# Refining a Nanobody Against a TfoX/Sxy Family Protein

## The surface and the starting design

The target is a TfoX/Sxy family DNA transformation protein from Kaistia; the chain studied may be one domain of it. The nanobody covers a mixed surface in which helices offer aromatic, aliphatic and charged side chains, while nearby loops offer polar groups and exposed backbone. A good partner must therefore combine close packing with well-placed polar contacts. Every structure and every outcome described here comes from a prediction model, not from an experiment.

Target sequence: MSDRPIRLVPGIGPTTAGWLEAVDIRFESDLRRIGAVEAYWRLKHRDPDRVSLNALWCLYAVIEDIPMRAVDAESKSRLRAQLDSGNP

Starting nanobody sequence: QVQLQESGGGLEQPGGSLRLSCATSGVISGNFMLGWYRQAPGKQRELVATFFGRFGPLYADFVEGRFTISRDNAKNTVYLQMNGLRPEDTAVYYCHAIKFSEDDDGDDQYWGQGTQVTVSS

Computed backbone of the complex, before any changes:
Amino acid sequence: MSDRPIRLVPGIGPTTAGWLEAVDIRFESDLRRIGAVEAYWRLKHRDPDRVSLNALWCLYAVIEDIPMRAVDAESKSRLRAQLDSGNP
Amino acid sequence: QVQLQESGGGLEQPGGSLRLSCATSGVISGNFMLGWYRQAPGKQRELVATFFGRFGPLYADFVEGRFTISRDNAKNTVYLQMNGLRPEDTAVYYCHAIKFSEDDDGDDQYWGQGTQVTVSS
């Protein structure tokens, strides 16, 4: 009942909402369960030319309930480390 | 600079198998995403398989368990094992890398030349 559709989540614009819906992340709870890094990974692979790391910062900020501008360098470094394809 | 070179494509019968290889040069760890894409004539490129960090590989729905992505770090080579081939798998297959910038939100994309896979009835 209190689960917001992803389009209505503050910090998620229409383009990002459309991308998230296309990868079956339709509600705020879906995003919080999946996490920022996995959500970003799905978006990047679906639209690698348009999706940038800015989307990762956006998704992280939503999950952490902070403004996007408050995503600091330490958090960005930690998130980037999770994108390493080198050592499964 | 990252350079990617695919090999292992060819002509196969439905139900057959092929193993694609992507030789990589340069740094392929850290801020990279690696994977395979394909492009059939008249269609847009689409993701086939990618590594997803320590969570394991991610595959497109159409793969349906038939393909396996793997790598050999000692050889700097990424593989795509393709089993149960169908005519619909006919496409040019590309190795793809995304290197993320350390200083900003940017990234660079690198594509191989592609290797043709043809599955004829």

Residues are numbered sequentially along each chain, not by an antibody scheme.

In the starting model, all three binding loops (CDRs) take part. Binder Met33 in CDR1 packs on the target's Trp41, Lys44 and His45. In CDR2, binder Phe52 packs on the target's Glu38 and Trp41. In CDR3, binder Phe100 packs on the target's Tyr40, Leu53 and Leu83, binder Asp105 hydrogen-bonds to Trp57, and binder Asp107 forms a salt bridge with Lys44. This design is the first template.

## Methionine 33 to histidine

This variant changes one CDR1 residue, methionine 33 to histidine. It outperforms the template in silico by a wide margin and becomes the new template. Met33 packs on the target's Trp41, Lys44 and His45; His33 keeps Trp41, adds Asp84 and Asn87, and hydrogen-bonds to Asp84. The whole pose shifts, and the backbones of binder Gly30 and Phe32 now hydrogen-bond to Asn87. A plausible reason is that histidine, both aromatic and polar, suits a site where tryptophan lies near an acid.

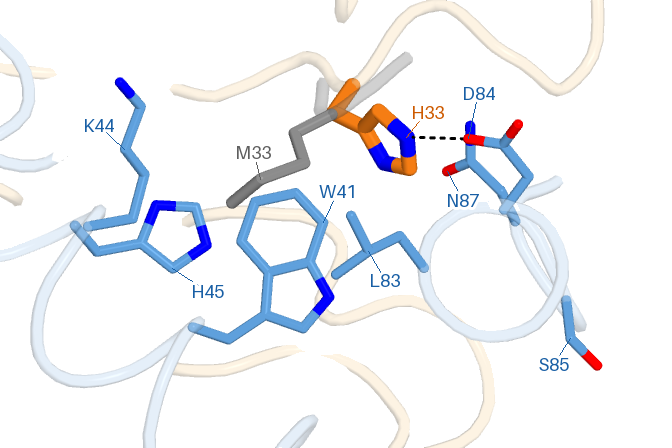
Methionine 33 to histidine, with the target's Trp41, Lys44, His45, Leu83, Asp84, Ser85 and Asn87; the old side chain is gray, the new one orange and the target's residues blue. Throughout, dashed lines are the polar contacts of just the one model drawn; only those that persist from model to model count as bonds in the text.

## Serine 101 to glycine and glutamate 102 to alanine

Two neighboring CDR3 residues change here: serine 101 to glycine and glutamate 102 to alanine. Predicted affinity decreases sharply, and the template stays. In the template, the backbone of Ser101 hydrogen-bonds to the target's Arg80, while Glu102 only grazes that residue. The model cannot place the variant reliably, so no new contacts can be read. Glycine's added flexibility may loosen the loop, but the mutations are not separated.

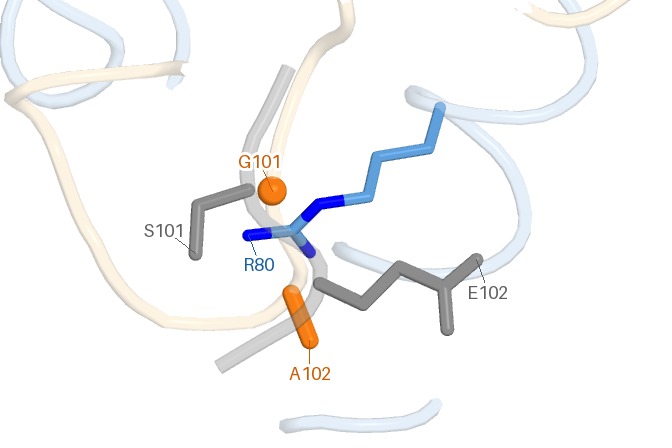
Serine 101 to glycine and glutamate 102 to alanine, with the target's Arg80.

## Glycine 53 to leucine and serine 101 to isoleucine

This variant pairs glycine 53 to leucine in CDR2 with serine 101 to isoleucine in CDR3. It underperforms the template in silico, and the template is kept. Leu53 makes only marginal contact with the target's Glu38, Trp41 and Gly86, and Ile101 retains the backbone hydrogen bond to Arg80. Elsewhere, binder Arg54 loses its backbone pairing with Ser85 and Phe55 its packing on Val37. The added bulk at 53 may disturb CDR2, though the pair leaves each mutation's share unknown.

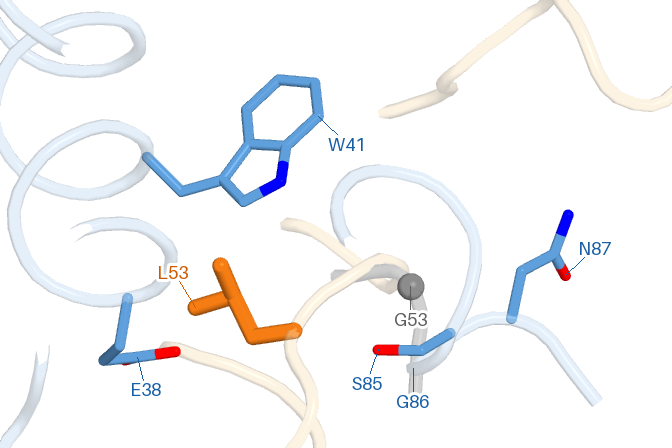
Glycine 53 to leucine, with the target's Glu38, Trp41, Ser85, Gly86 and Asn87.

## Glycine 53 to arginine

Here glycine 53 in CDR2 becomes arginine, with no other change. Predicted affinity decreases by a large amount; the template remains in place. Gly53 lies lightly against the target's Ser85, Gly86 and Asn87, whereas Arg53 has only slight contact with Asp84 and forms no salt bridge there. Binder His33 loses its packing on Asn87, and Phe55 again leaves Val37. A large, charged side chain probably fits poorly where glycine sat.

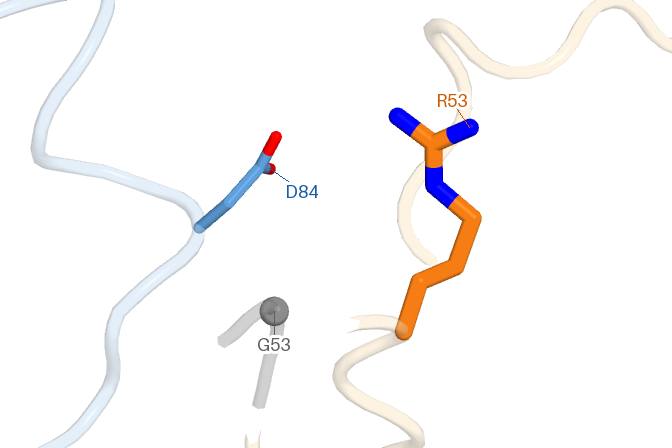
Glycine 53 to arginine, with the old binder laid onto the new pose and the target's Asp84 shown.

## Asparagine 31 to phenylalanine and glycine 106 to arginine

The mutations are asparagine 31 to phenylalanine in CDR1 and glycine 106 to arginine in CDR3. The variant falls far below the template in silico and is not carried forward. Asn31 touches the target's Asp84 and Asn87 only lightly, and Gly106 does the same with Leu53. With both replaced by much larger residues, the predicted complex is no longer trustworthy. Bulk is a possible cause, but the result cannot be assigned to either position.

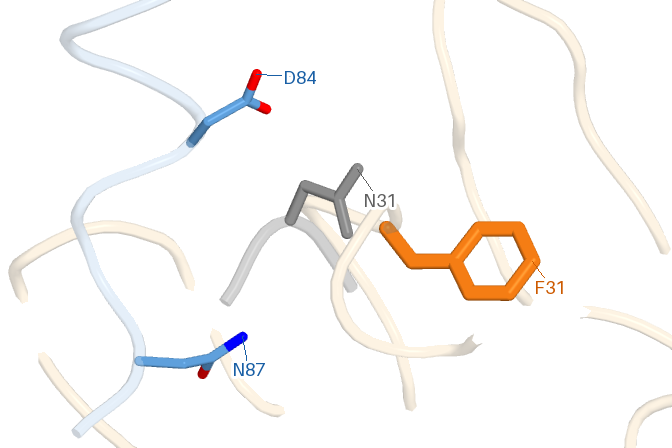
Asparagine 31 to phenylalanine, with the target's Asp84 and Asn87.

## Histidine 33 to asparagine

Position 33 changes again, this time from histidine to asparagine. The variant underperforms in silico, so histidine stays in the template. Asn33 still packs on the target's Trp41 but loses both Asp84, including the hydrogen bond, and Asn87. The backbone bond from binder Gly30 to Asn87 disappears as well. Asparagine is polar but smaller and not aromatic, which may explain why it replaces only part of histidine's role.

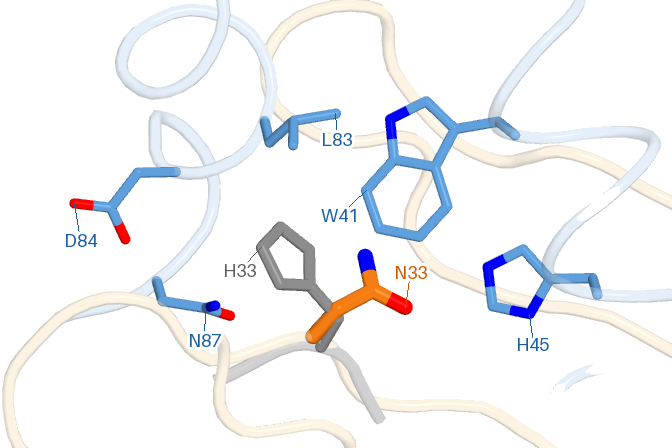
Histidine 33 to asparagine, with the target's Trp41, His45, Leu83, Asp84 and Asn87.

## Aspartate 107 to glutamate

In CDR3, aspartate 107 becomes glutamate, a longer side chain with the same charge. Predicted affinity decreases, and the template is unchanged. Glu107 preserves the salt bridge with the target's Lys44, and binder Asp105 even gains one with Lys76. Against this, binder Phe52 loses Glu38, Phe55 loses Val37, and Arg54 loses its backbone pairing with Ser85. The extra length may be what the interface accommodates poorly, since the charge is conserved.

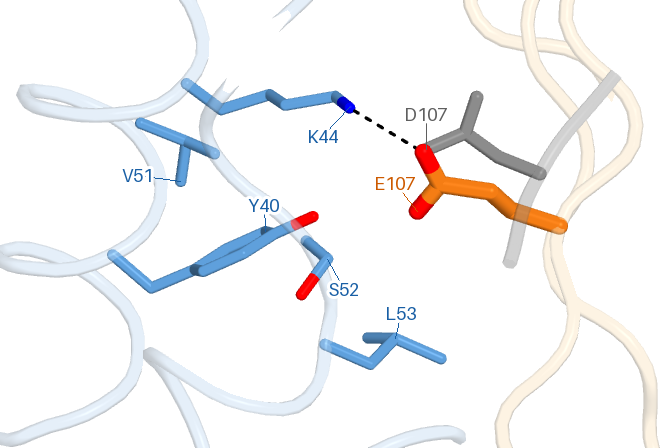
Aspartate 107 to glutamate, with the target's Tyr40, Lys44, Val51, Ser52 and Leu53.

## Leucine 58 to isoleucine and serine 101 to threonine

Two conservative mutations are combined: leucine 58 to isoleucine in CDR2 and serine 101 to threonine in CDR3. The variant underperforms the template in silico and is set aside. Ile58 makes the same slight contact with the target's His45 as Leu58 did, and Thr101 keeps the backbone hydrogen bond to Arg80. The visible losses lie elsewhere, where binder Phe55 leaves Val37 and Glu38 and Arg54 leaves Ser85. The direct contacts do not explain the result.

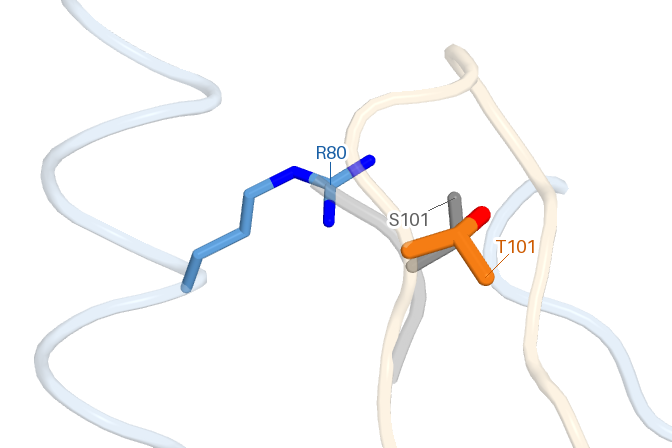
Serine 101 to threonine, with the target's Arg80.

## Glycine 30 to tyrosine and glycine 106 to tyrosine

Both mutations replace glycine with tyrosine, at position 30 in CDR1 and position 106 in CDR3. Predicted affinity decreases, leaving the template as it was. Tyr30 keeps the backbone hydrogen bond to the target's Asn87 and adds packing on Asp84, while Tyr106 has no more than a glancing contact with Leu53. However, binder Asp105 loses its backbone pairing with and packing on Leu53. Crowding by Tyr106, next to Asp105, is one possible reason.

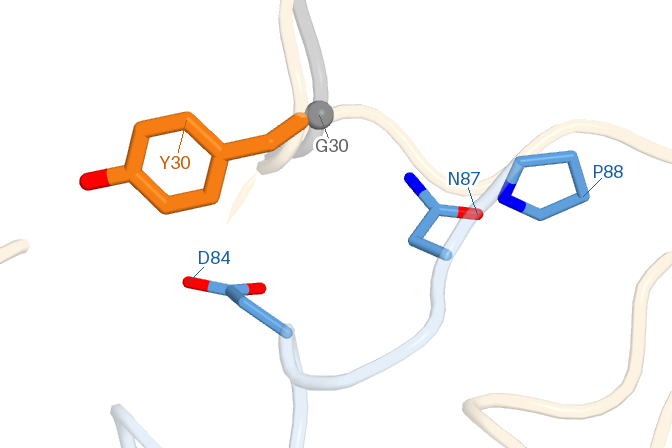
Glycine 30 to tyrosine, with the target's Asp84, Asn87 and Pro88.

## Phenylalanine 52 to tryptophan

In CDR2, phenylalanine 52 is enlarged to tryptophan. The variant underperforms in silico, and phenylalanine remains in the template. Trp52 packs on the target's Val37, Glu38 and Trp41, exchanging His45 for Val37. Meanwhile, binder Phe55 gives up its own packing on Val37, and Arg54 its backbone pairing with Ser85. The larger ring system may simply take space that the neighboring residues need.

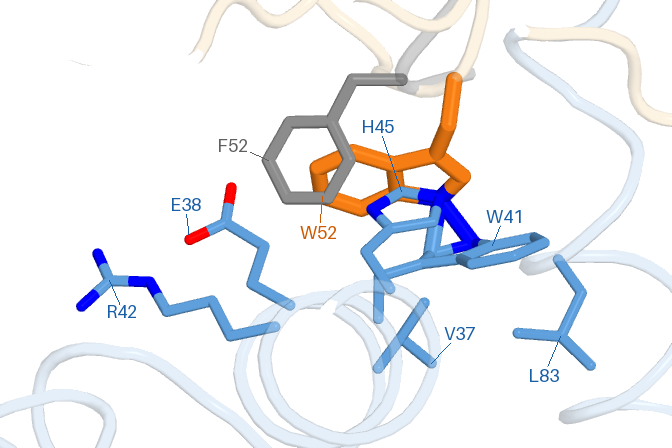
Phenylalanine 52 to tryptophan, with the target's Val37, Glu38, Trp41, Arg42, His45 and Leu83.

## Aspartate 105 to methionine

This variant replaces aspartate 105 in CDR3 with methionine. Predicted affinity decreases greatly, so aspartate is retained. Asp105 is well engaged in the template: it pairs through its backbone with the target's Leu53, packs on Leu53 and Trp57, and hydrogen-bonds to Trp57. No dependable pose emerges for Met105. Methionine is nonpolar and cannot replace the polar side-chain interaction, a likely part of the problem.

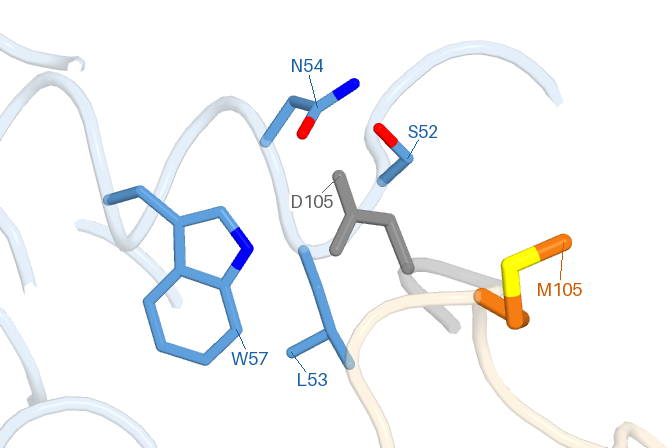
Aspartate 105 to methionine, with the target's Ser52, Leu53, Asn54 and Trp57.

## Aspartate 105 to glutamine

The same position now receives glutamine, which is polar but longer and uncharged. The variant underperforms the template by a large margin in silico and is not adopted. Gln105 has no lasting contact with the target, so the links to Leu53 and Trp57 are lost. Binder Asp104 gains a salt bridge with Lys76 but gives up its backbone hydrogen bond to Arg80. Polarity alone evidently does not substitute for aspartate here; size, charge or both may matter.

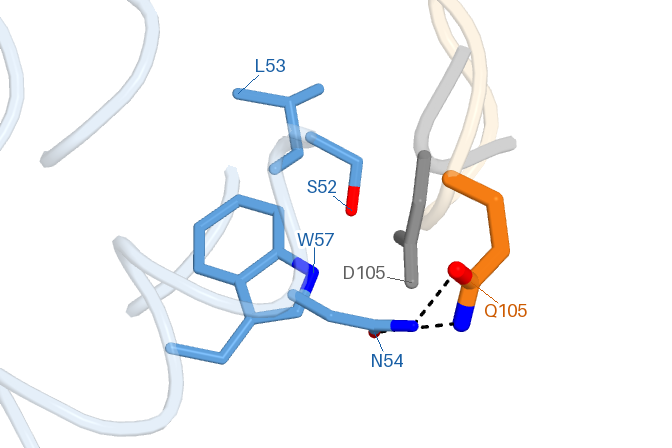
Aspartate 105 to glutamine, with the target's Ser52, Leu53, Asn54 and Trp57.

## Threonine 50 to asparagine and serine 101 to glutamate

Threonine 50 in CDR2 becomes asparagine, and serine 101 in CDR3 becomes glutamate. Predicted affinity decreases strongly, and the template stands. Thr50 packs on the target's His45, while Ser101 supplies the backbone hydrogen bond to Arg80. The variant's pose is too uncertain to show what replaces these contacts. Neither mutation can be blamed separately, and the contacts offer no firm explanation.

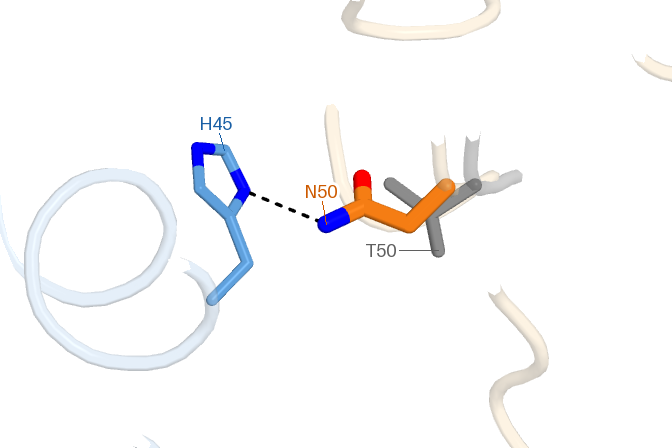
Threonine 50 to asparagine, with the target's His45.

## Glycine 30 to serine and phenylalanine 52 to arginine

This variant joins glycine 30 to serine in CDR1 with phenylalanine 52 to arginine in CDR2. It outperforms the template in silico, and both mutations enter the new template. Ser30 keeps the backbone hydrogen bond to the target's Asn87. Arg52 still packs on Trp41 and forms a salt bridge with Glu38, although it also lies near the like-charged Arg42. The new charge pair may help, but the contribution of serine 30 is not isolated.

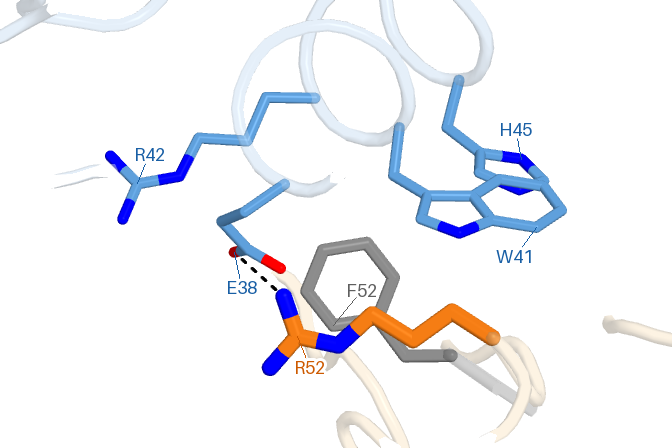
Phenylalanine 52 to arginine, with the target's Glu38, Trp41, Arg42 and His45.

## Arginine 52 to isoleucine

Position 52 changes once more, from arginine to isoleucine. Predicted affinity increases by a large amount, and isoleucine joins the template. Ile52 packs on the target's Trp41 but gives up the salt bridge with Glu38; binder Thr50 also loses a hydrogen bond to His45. Fewer listed contacts thus accompany a better prediction. One inference is that a compact, nonpolar side chain suits Trp41 while removing the like charge near Arg42.

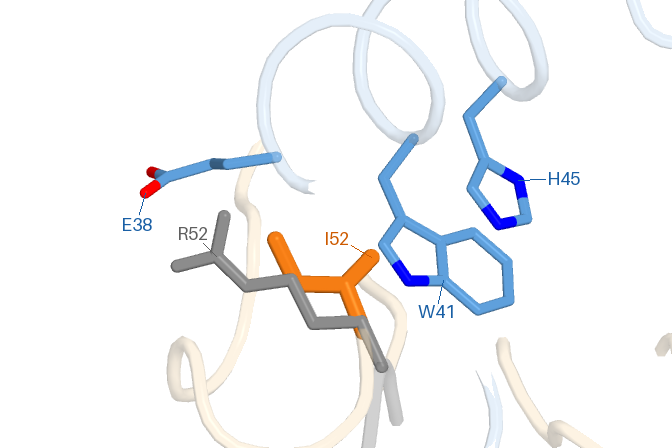
Arginine 52 to isoleucine, with the target's Glu38, Trp41 and His45.

## Histidine 33 to aspartate and arginine 54 to glycine

The paired mutations are histidine 33 to aspartate in CDR1 and arginine 54 to glycine in CDR2. The variant underperforms by a wide margin in silico, and the template is kept. His33 contacts the target's Trp41, Asp84 and Asn87, and Arg54 pairs through its backbone with Ser85. The model finds no reliable arrangement for the variant. Aspartate would bring a negative charge toward Asp84, a plausible handicap, but the effect of glycine 54 remains entangled with it.

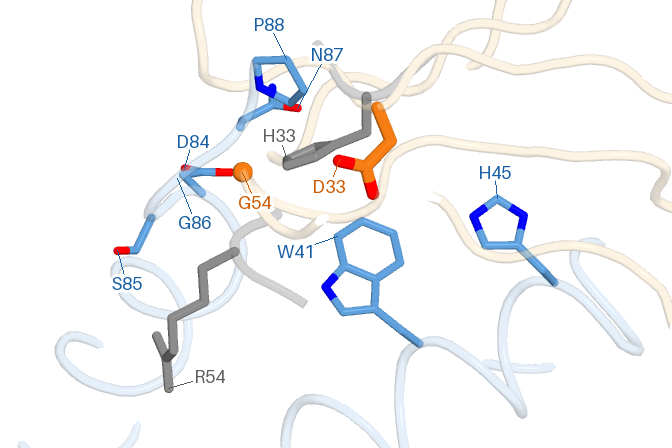
Histidine 33 to aspartate and arginine 54 to glycine, with the variant laid onto the earlier design's pose and the target's Trp41, His45, Asp84, Ser85, Gly86, Asn87 and Pro88 shown.

## Aspartate 107 to glutamine

Aspartate 107 in CDR3 becomes glutamine, which removes its charge. Predicted affinity decreases substantially, and aspartate stays. Gln107 hydrogen-bonds to the target's Lys44 and to the backbone of Val51, but the salt bridge is gone. Binder Asp105 also loses its backbone pairing with and packing on Leu53. A neutral side chain probably makes a weaker partner for the positively charged lysine.

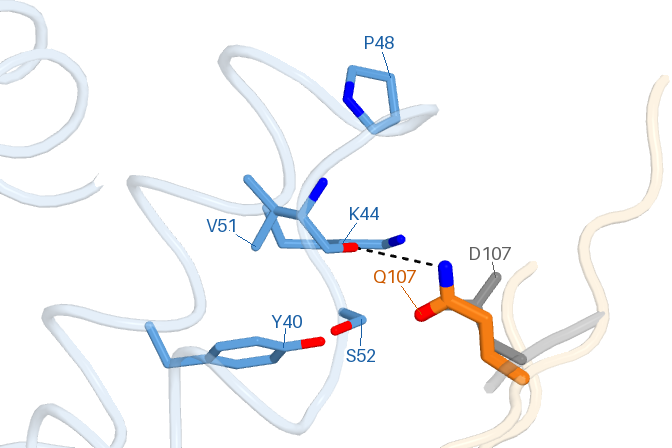
Aspartate 107 to glutamine, with the target's Tyr40, Lys44, Pro48, Val51 and Ser52.

## The final design

The best design overall is the template reached with isoleucine 52. It differs from the starting nanobody by serine 30, histidine 33 and isoleucine 52, and its predicted affinity is far higher than the starting design's.

Final nanobody sequence: QVQLQESGGGLEQPGGSLRLSCATSGVISSNFHLGWYRQAPGKQRELVATFIGRFGPLYADFVEGRFTISRDNAKNTVYLQMNGLRPEDTAVYYCHAIKFSEDDDGDDQYWGQGTQVTVSS

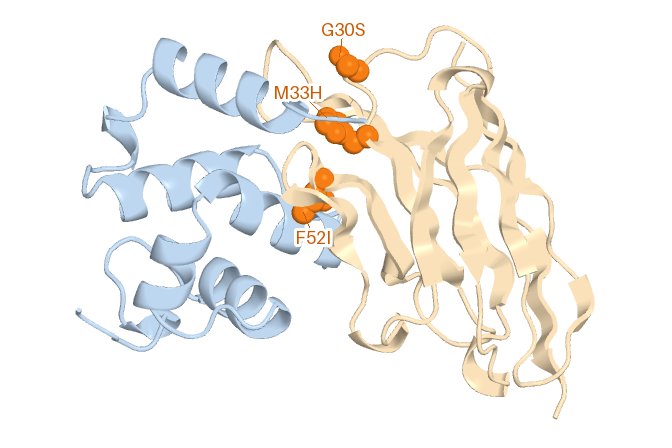
The whole final complex, with the target pale blue, the binder pale orange and the side chains that differ from the start shown as orange spheres.

## What this target wants from a binder

The predictions favor a compact, nonpolar residue at position 52, against the target's Trp41. Isoleucine ranks above arginine there, and tryptophan ranks below phenylalanine. At position 33 they favor histidine, which combines packing on Trp41 with a hydrogen bond to Asp84. Asparagine recovers only part of this, and aspartate fails in a pair that leaves its own effect uncertain.

In CDR3, aspartate is favored at both 105 and 107. Position 105 serves Leu53 and Trp57 and tolerates neither methionine nor glutamine. Position 107 faces Lys44, where a negative charge helps but the longer glutamate is still worse than aspartate. Binder Phe100, never varied, supplies aromatic packing on Tyr40, Trp41, Leu53 and Leu83 in the final model.

Backbone contacts matter too: Ser30 and Phe32 reach Asn87, Arg54 pairs with Ser85, and Ser101 and Asp104 reach Arg80. Loop shape therefore deserves protection. Arginine at position 53 is clearly unfavorable, and leucine there did poorly in a pair. Large residues at 106 and every replacement of Ser101 also accompanied losses, but always alongside another mutation, so caution at those sites is sensible rather than proven. The predictions advise against adding bulk or charge merely to gain a contact, particularly if it disturbs neighboring residues that already fit.